# Shaping a minibinder to a STAS domain

A tyrosine stands on a loop of our target, a STAS domain-containing protein from Actinomycetes. Nearby, helices present leucines, isoleucines and an arginine to a 92-residue minibinder. Every structure and binding effect here is inferred by computation, not observed.

Target: MNTELTLDQTRSDDGALALAATGEIDLSNVGIFTAGLEAALRQTGDVLTVDLTEVNYLDSAAINALFLHADQIRIVANRLLNAILTLSGLADLVPVDIVGGSPT

Starting binder: SEEEEEEEEAIRIIKKFSKEELERILDEVFPDDNSPGVRLLRSFVRLIAENEEEDEESEEELKNAIRFLRHLSKDARRAFKEFIKYVRKAAQ

This is the structural model for those sequences.
């Protein structure tokens, strides 16, 4: 059985396209994620928002898929992904907004 | 699961030490070692040492980071394993 992953395209109030993922992204399902990401990028004239707020884990395959499109995306994620996004170096290349974090 | 229990144990043991103590341990276990796995481990230790939160979400964040590090590469897994072995002895 493959790791559970659900993808959906949404639009924000300003019309910007987002790809929303739910579950975990790893080697078993990264092909599905990559296909969804590339489909959404074809519909995006500027920068795609990748909404990972319902994703609890990313492995190295998932991180590499995001790196391939680093100049075309921004990321919104929950706090559970913060350390992975930092350690992988992805947060140094891609704008990342962590939602649900503590205010200062 | 056994992997989750190991991750929880690792977090517990690491948190017994201050940032300065953990950095000293890293220097003792990996003297002049700049391999990608050791560099990643140093970044991980800094992230833990600077994280003073104790809620469930903070613990899960750290468990996810350990899971990520252990499965990233043989070099990263080796570095983490050697570090935890030493830290466990130091905590006795």
């Amino acid at each position: 059985m493959n790791t559970e992953l659900t993808l959906d395209q949404t639009r924000s109030d300003d019309g910007a396209l987002a790809l929303a993922a739910t579950g975990e992204i790893d080697l078993s399902n990264v092909g599905i994620f990559t296909a969804g990401l590339e489909a959404a990028l074809r519909q995006t004239g500027d920068v795609l928002t990748v909404d990972l707020t319902e994703v609890n884990y990313l492995d190295s395959a998932a991180i590499n898929a995001l790196f391939l499109h680093a100049d075309q995306i921004r990321i919104v994620a929950n706090r559970l992904l913060n350390a992975i996004l930092t350690l992988s170096g992805l947060a140094d290349l891609v704008p990342v907004d962590i939602v649900g974090g503590s205010p200062t | 699961s056994e992997e989750e229990e190991e991750e929880e144990e690792a977090i517990r043991i690491i948190k017994k030490f201050s940032k300065e103590e953990l950095e000293r341990i890293l220097d003792e276990v990996f003297p002049d070692d700049n391999s990608p796995g050791v560099r990643l481990l140093r970044s991980f230790v800094r992230l833990i040492a600077e994280n003073e939160e104790e809620d469930e979400e903070s613990e899960e964040e750290l468990k996810n980071a350990i899971r990520f590090l252990r499965h990233l590469s043989k070099d990263a897994r080796r570095a983490f394993k050697e570090f935890i072995k030493y830290v466990r002895k130091a905590a006795q």

Each variant is compared with its parent, the best design so far. Substitutions are always in the binder.

## The helical patch and the tyrosine loop

Leu47, on the binder's third helix, rests against target Ala83, Thr86 and Leu87. Glu61, on its fourth, pairs with target Arg79, hydrogen-bonds to Asn82 and the Ala83 backbone, and contacts Leu80 and Ala83. Does aspartate in place of both undermine the parent's binding?

Yes, severely, the prediction says, and no reliable pose emerges. Charge on a largely nonpolar patch could be responsible, as could the shorter reach at 61.

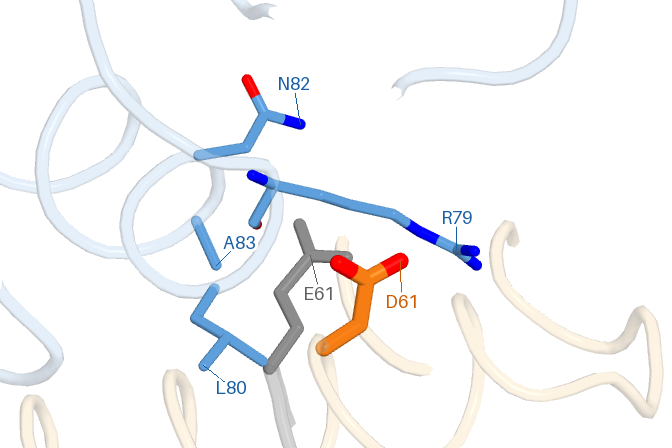
Aspartate (orange) in place of Glu61 (gray), laid onto the parent's pose, with target Arg79, Leu80, Asn82 and Ala83 (blue). The close-ups each come from a single predicted structure, whose polar contacts are dashed; the text goes by what most predictions agree on, which may be fewer bonds.

How would threonine in place of Ser18, a binder loop residue with no lasting target contact, change the interaction?

It is predicted to change little. Threonine also stays clear of the target, so its extra methyl presumably has nothing to act on.

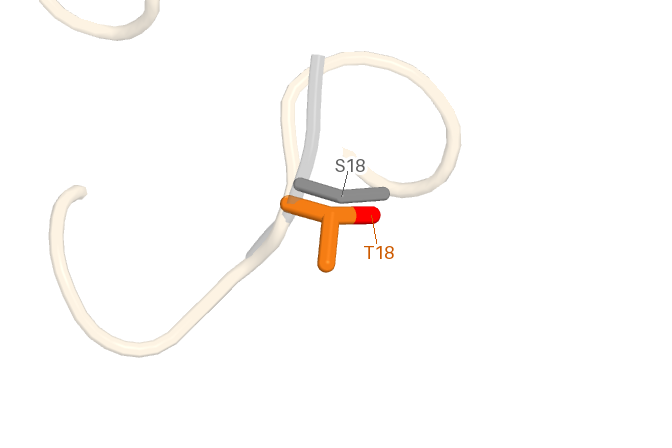
Threonine in place of Ser18, with no target residue near enough to draw.

Binder Arg67, on the fourth helix, forms a salt bridge with target Glu24 and lies against Tyr57. True or false: phenylalanine in place of Arg67 would outperform the parent.

False: it is predicted to fall far short. The ring still meets Tyr57, but the salt bridge disappears, along with binder Phe68's backbone hydrogen bond to Tyr57 and binder Glu57's packing against target Arg79. Ring contact apparently cannot replace the charge pair.

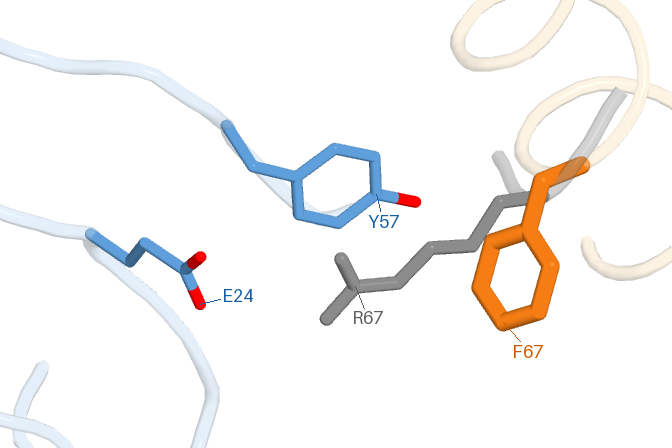
Phenylalanine in place of Arg67, with target Glu24 and Tyr57.

Binder Leu40, on the third helix, contacts target Leu87, while Ala65, on the fourth, just grazes Ala83, Ile84 and Leu87. Would valine in place of Leu40, with serine in place of Ala65, bind less well?

Yes, less well in the model. Valine hardly reaches Leu87, serine remains marginal, and binder Asn64 loses its hydrogen bond to the target's Leu80 backbone. Either reduced reach or a hydroxyl beside nonpolar groups might explain it.

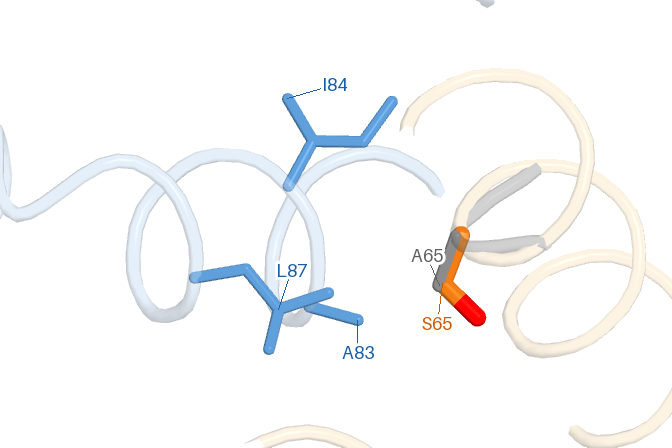
Serine in place of Ala65, with target Ala83, Ile84 and Leu87.

Return to Arg67 and its target partners, Glu24 and Tyr57. Is binding lower or higher with isoleucine in place of Arg67?

Much lower, by prediction. Isoleucine only brushes Tyr57 and cannot pair with Glu24. Binder Asn64 and Phe68 also lose hydrogen bonds, to target Leu80 and Tyr57 respectively, suggesting that arginine helps seat the whole helix.

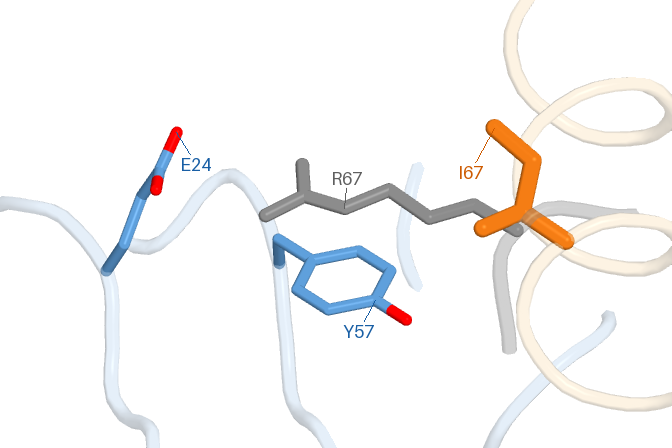
Isoleucine in place of Arg67, with target Glu24 and Tyr57.

## Around the target's Thr86 and Leu87

Binder Glu23, on the second helix, makes no regular target contact, and Ser43, on the third, skims target Leu87. Is glutamine in place of Glu23, with lysine in place of Ser43, an upgrade?

Yes, a predicted upgrade, and this pair enters the parent. Lysine hydrogen-bonds to the target's Thr86 backbone and lies along Thr86 and Leu87, although binder Leu40 and Glu57 lose their packing against Leu87 and Arg79. Since Gln23 stays off the target, lysine's reach is the likelier cause, but neither substitution is tested alone.

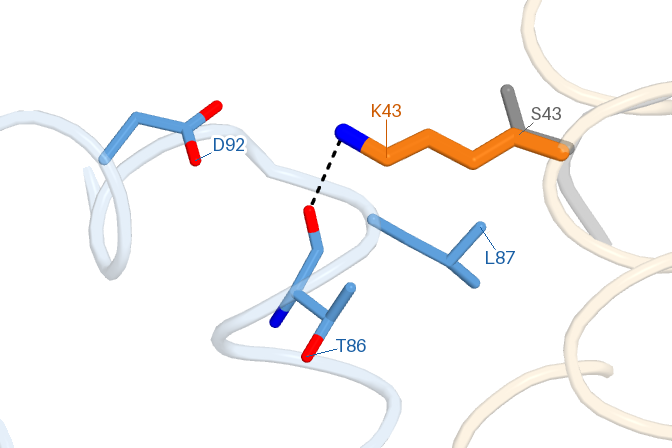
Lysine in place of Ser43, with target Thr86, Leu87 and Asp92.

## Along the binder's fourth helix

Binder Glu60 leans on target Leu80. Binder Phe68 makes its backbone hydrogen bond to Tyr57 and now nestles among target Asp59, Ser60, Ile63, Ile84 and Ser88. Do tyrosine in place of Glu60 and methionine in place of Phe68 undermine this arrangement?

Yes, predicted binding drops sharply, with no dependable pose. Losing the ring at 68 is a plausible cause, though added bulk at 60 could contribute.

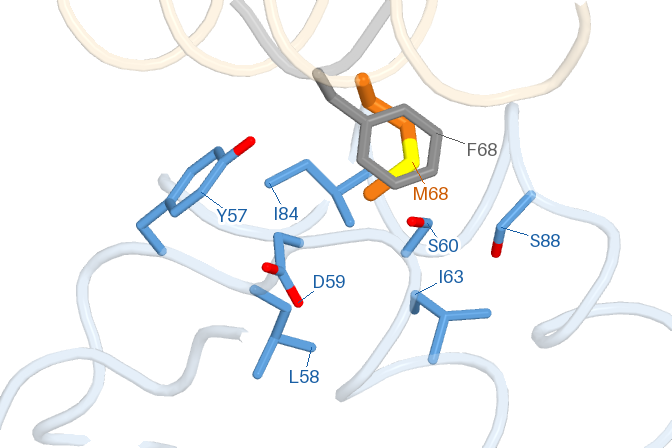
Methionine in place of Phe68, with target Tyr57, Asp59, Ser60, Ile63, Ile84 and Ser88.

How would isoleucine in place of Phe68, alone in that same pocket, change the interaction?

It is expected to weaken it greatly, again leaving the pose uncertain. Hydrophobicity seems insufficient: a short, branched chain probably cannot fill the space a flat ring occupies.

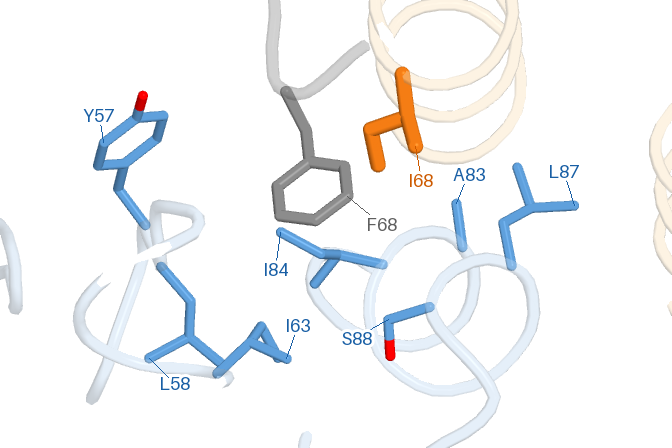
Isoleucine in place of Phe68, with target Tyr57, Ile63, Ile84, Leu87 and Ser88.

Recall that binder Glu61 engages target Arg79, Leu80, Asn82 and Ala83. True or false: phenylalanine in place of Glu61 would beat the parent.

False, by a wide predicted margin. The ring rests on Arg79 and Ala83 but supplies neither the salt bridge nor the hydrogen bonds. Binder Phe68 gains contact with Leu87, while binder Lys43, Phe44 and Glu53 lose contacts with Thr86, Leu87 and Arg79 respectively. This position seems to need a long polar side chain.

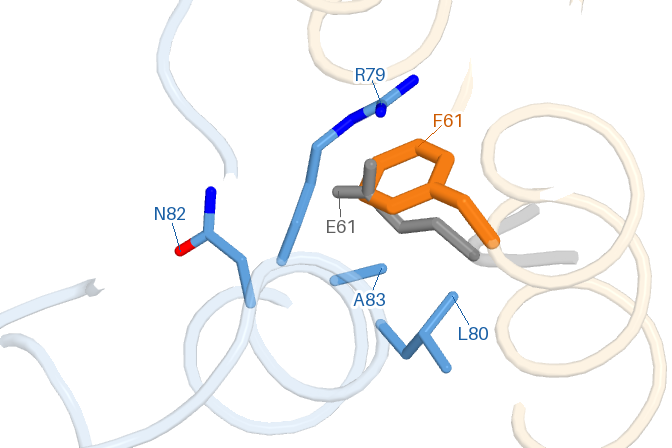
Phenylalanine in place of Glu61, with target Arg79, Leu80, Asn82 and Ala83.

Binder Asn64 touches target Tyr57 and hydrogen-bonds to the backbones of Asn56 and Leu80. Would aspartate in place of Asn64 bind less well?

Yes, far less well in the prediction, which finds no convincing pose. Aspartate has nearly the same shape, but cannot donate hydrogen bonds as an amide does, and its charge would probably repel backbone carbonyls.

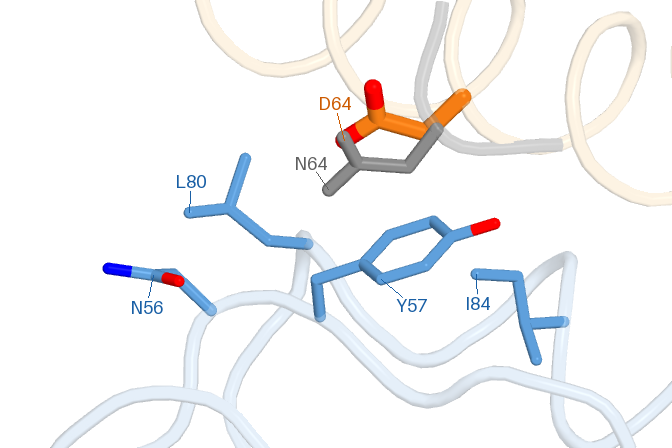
Aspartate in place of Asn64, with target Asn56, Tyr57, Leu80 and Ile84.

Binder Arg67 pairs with target Glu24, and Phe68 occupies the pocket by Ile63. Is binding lower or higher with valine in place of Arg67 and tyrosine in place of Phe68?

Lower, as computed. Valine touches Tyr57 but forfeits the salt bridge. Tyrosine keeps the backbone hydrogen bond and trades target Ile63 and Ser88 for Leu87, which binder Leu40 also regains. The missing charge pair fits the earlier losses at 67, leaving tyrosine's own effect unresolved.

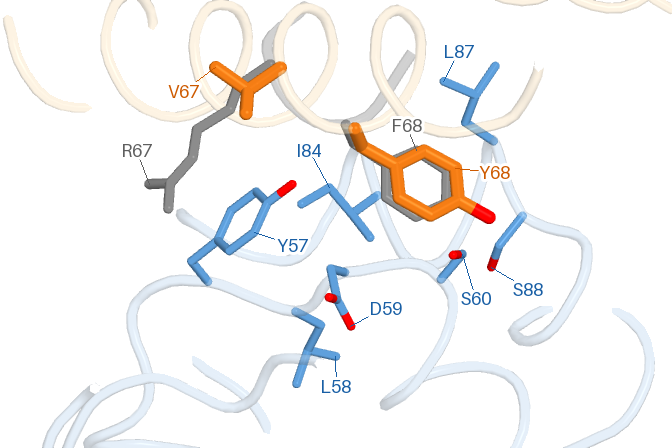
Tyrosine in place of Phe68, alongside valine in place of Arg67, with target Tyr57, Asp59, Ser60, Ile84 and Leu87.

Binder Glu60 contacts only target Leu80. Is leucine in place of Glu60 an upgrade?

More of a sidegrade, the model suggests, so glutamate stays. Leucine makes the same contact, implying that the carbon chain serves here and the charge matters little.

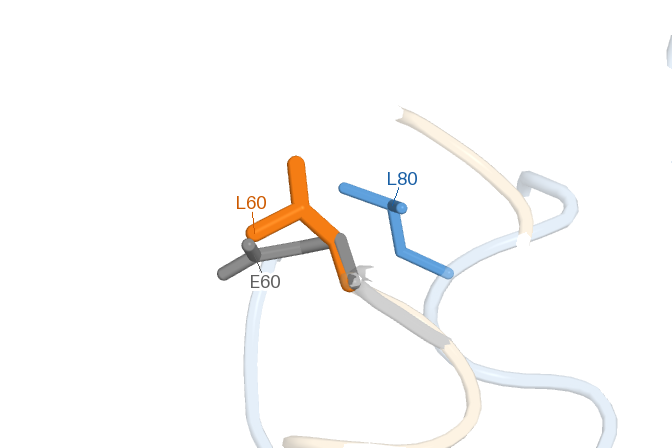
Leucine in place of Glu60, with target Leu80.

## The third helix and its neighbors

Binder Leu47 still covers target Ala83, Thr86 and Leu87. Does phenylalanine in place of Leu47 undermine binding?

No, it is predicted to keep pace, and leucine remains. The ring holds Ala83 and Thr86 but leaves Leu87. Binder Leu40 and Glu57 recover their packing against Leu87 and Arg79, while Lys43 stops packing against Thr86. Gains and losses appear to cancel.

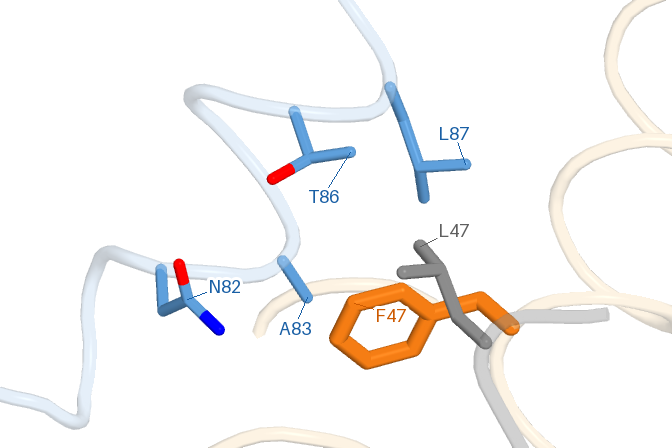
Phenylalanine in place of Leu47, with target Asn82, Ala83, Thr86 and Leu87.

On the neighboring helix, Glu61 bonds to target Arg79, Asn82 and Ala83, and Phe68 sits against Ile63 and Ile84. How would methionine in place of Glu61 and asparagine in place of Phe68 change the interaction?

They would weaken it drastically, by prediction, and no trustworthy pose results. Removing either the carboxylate or the ring might suffice, judging from the single substitutions.

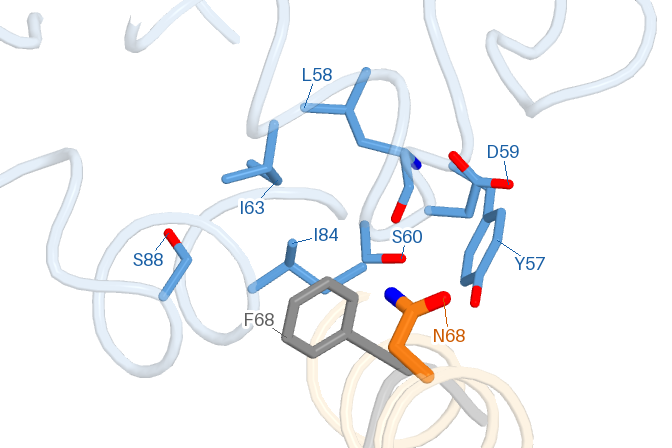
Asparagine in place of Phe68, laid onto the parent's pose, with target Tyr57, Asp59, Ser60, Ile63, Ile84 and Ser88.

Binder Phe44, on the third helix, presses against target Leu87. True or false: asparagine in place of Phe44 would outperform the parent.

True, according to the model, and this variant becomes the parent. Asparagine still touches Leu87, and binder Leu40 regains it. Binder Lys43 moves its hydrogen bond to the Leu87 backbone, and both it and Leu47 leave Thr86. A smaller residue may let the helix settle differently, but the contacts do not clearly explain the gain.

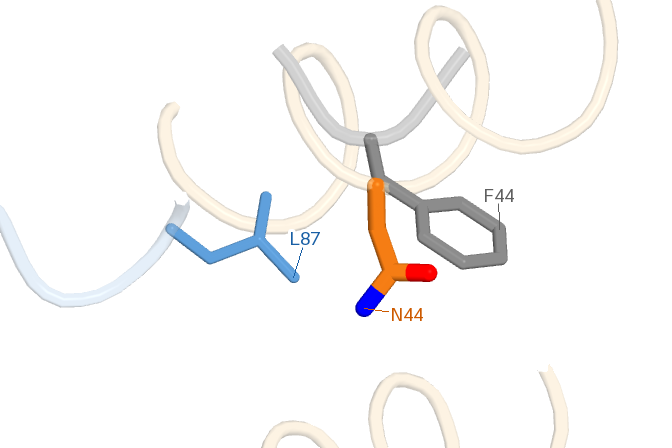
Asparagine in place of Phe44, with target Leu87.

Binder Leu47 now touches only target Ala83 and Leu87. Would isoleucine in place of Leu47 bind less well?

No, it is predicted to bind better, and it is carried forward. Isoleucine meets Thr86 and Leu87, binder Lys43 returns its hydrogen bond and packing to Thr86, and binder Ala65 settles against Ala83. Shifting the branch point apparently improves the fit without changing the chemistry.

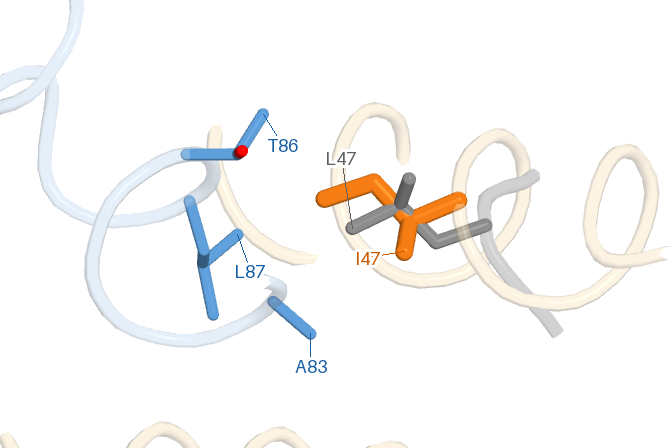
Isoleucine in place of Leu47, with target Ala83, Thr86 and Leu87.

Binder Asn64 bridges the target's Asn56 and Leu80 backbones and touches Tyr57 and Ile84, while Gln92, at the binder's tail, has no persistent contact. Is binding lower or higher with leucine in place of Asn64 and asparagine in place of Gln92?

Far lower, as predicted, with no credible pose. Leucine's side chain cannot hydrogen-bond, so position 64 is the likelier cause, although the two changes come together.

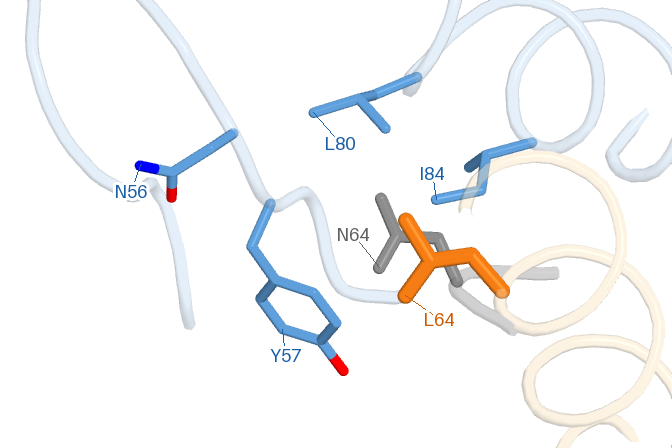
Leucine in place of Asn64, with target Asn56, Tyr57, Leu80 and Ile84.

## What the target asks of a binder

The best design carries Gln23, Lys43, Asn44 and Ile47. Its interface is confidently modelled, and its predicted binding far exceeds the starting design's.

Final binder: SEEEEEEEEAIRIIKKFSKEELQRILDEVFPDDNSPGVRLLRKNVRIIAENEEEDEESEEELKNAIRFLRHLSKDARRAFKEFIKYVRKAAQ

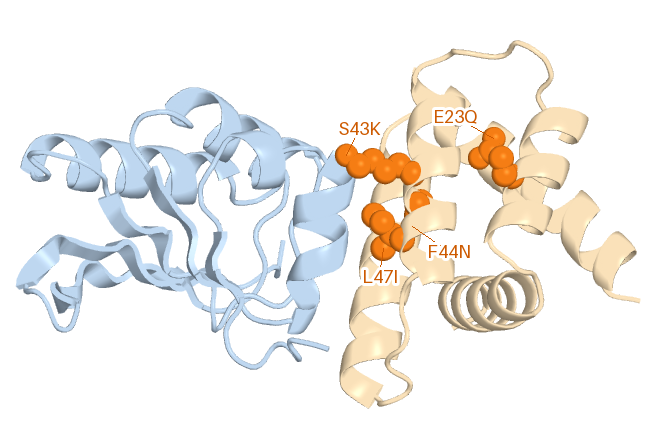
The final complex, with the target pale blue, the binder pale orange and side chains that differ from the start as orange spheres.

The predictions favor preserving the binder's fourth helix. Glu61 supplies a long polar chain for target Asn82 and Ala83, and Asn64 an amide linking the Asn56 and Leu80 backbones. Arg67 offers positive charge to target Glu24, and Phe68 a ring to the pocket by Ile63 and Ile84. Binder position 60 accepts glutamate or leucine, while binder Asp55 and Glu57 pair with target Arg79.

On the third helix, the predictions favor a close fit around target Thr86 and Leu87: leucine at 40, a long hydrogen-bond donor at 43, asparagine over phenylalanine at 44, and isoleucine at 47.

They argue against a ring at 61, an acid at 64, nonpolar residues at 67 and nonaromatic ones at 68. Paired substitutions also caution, less firmly, against aspartate at 47 or 61 and leucine at 64.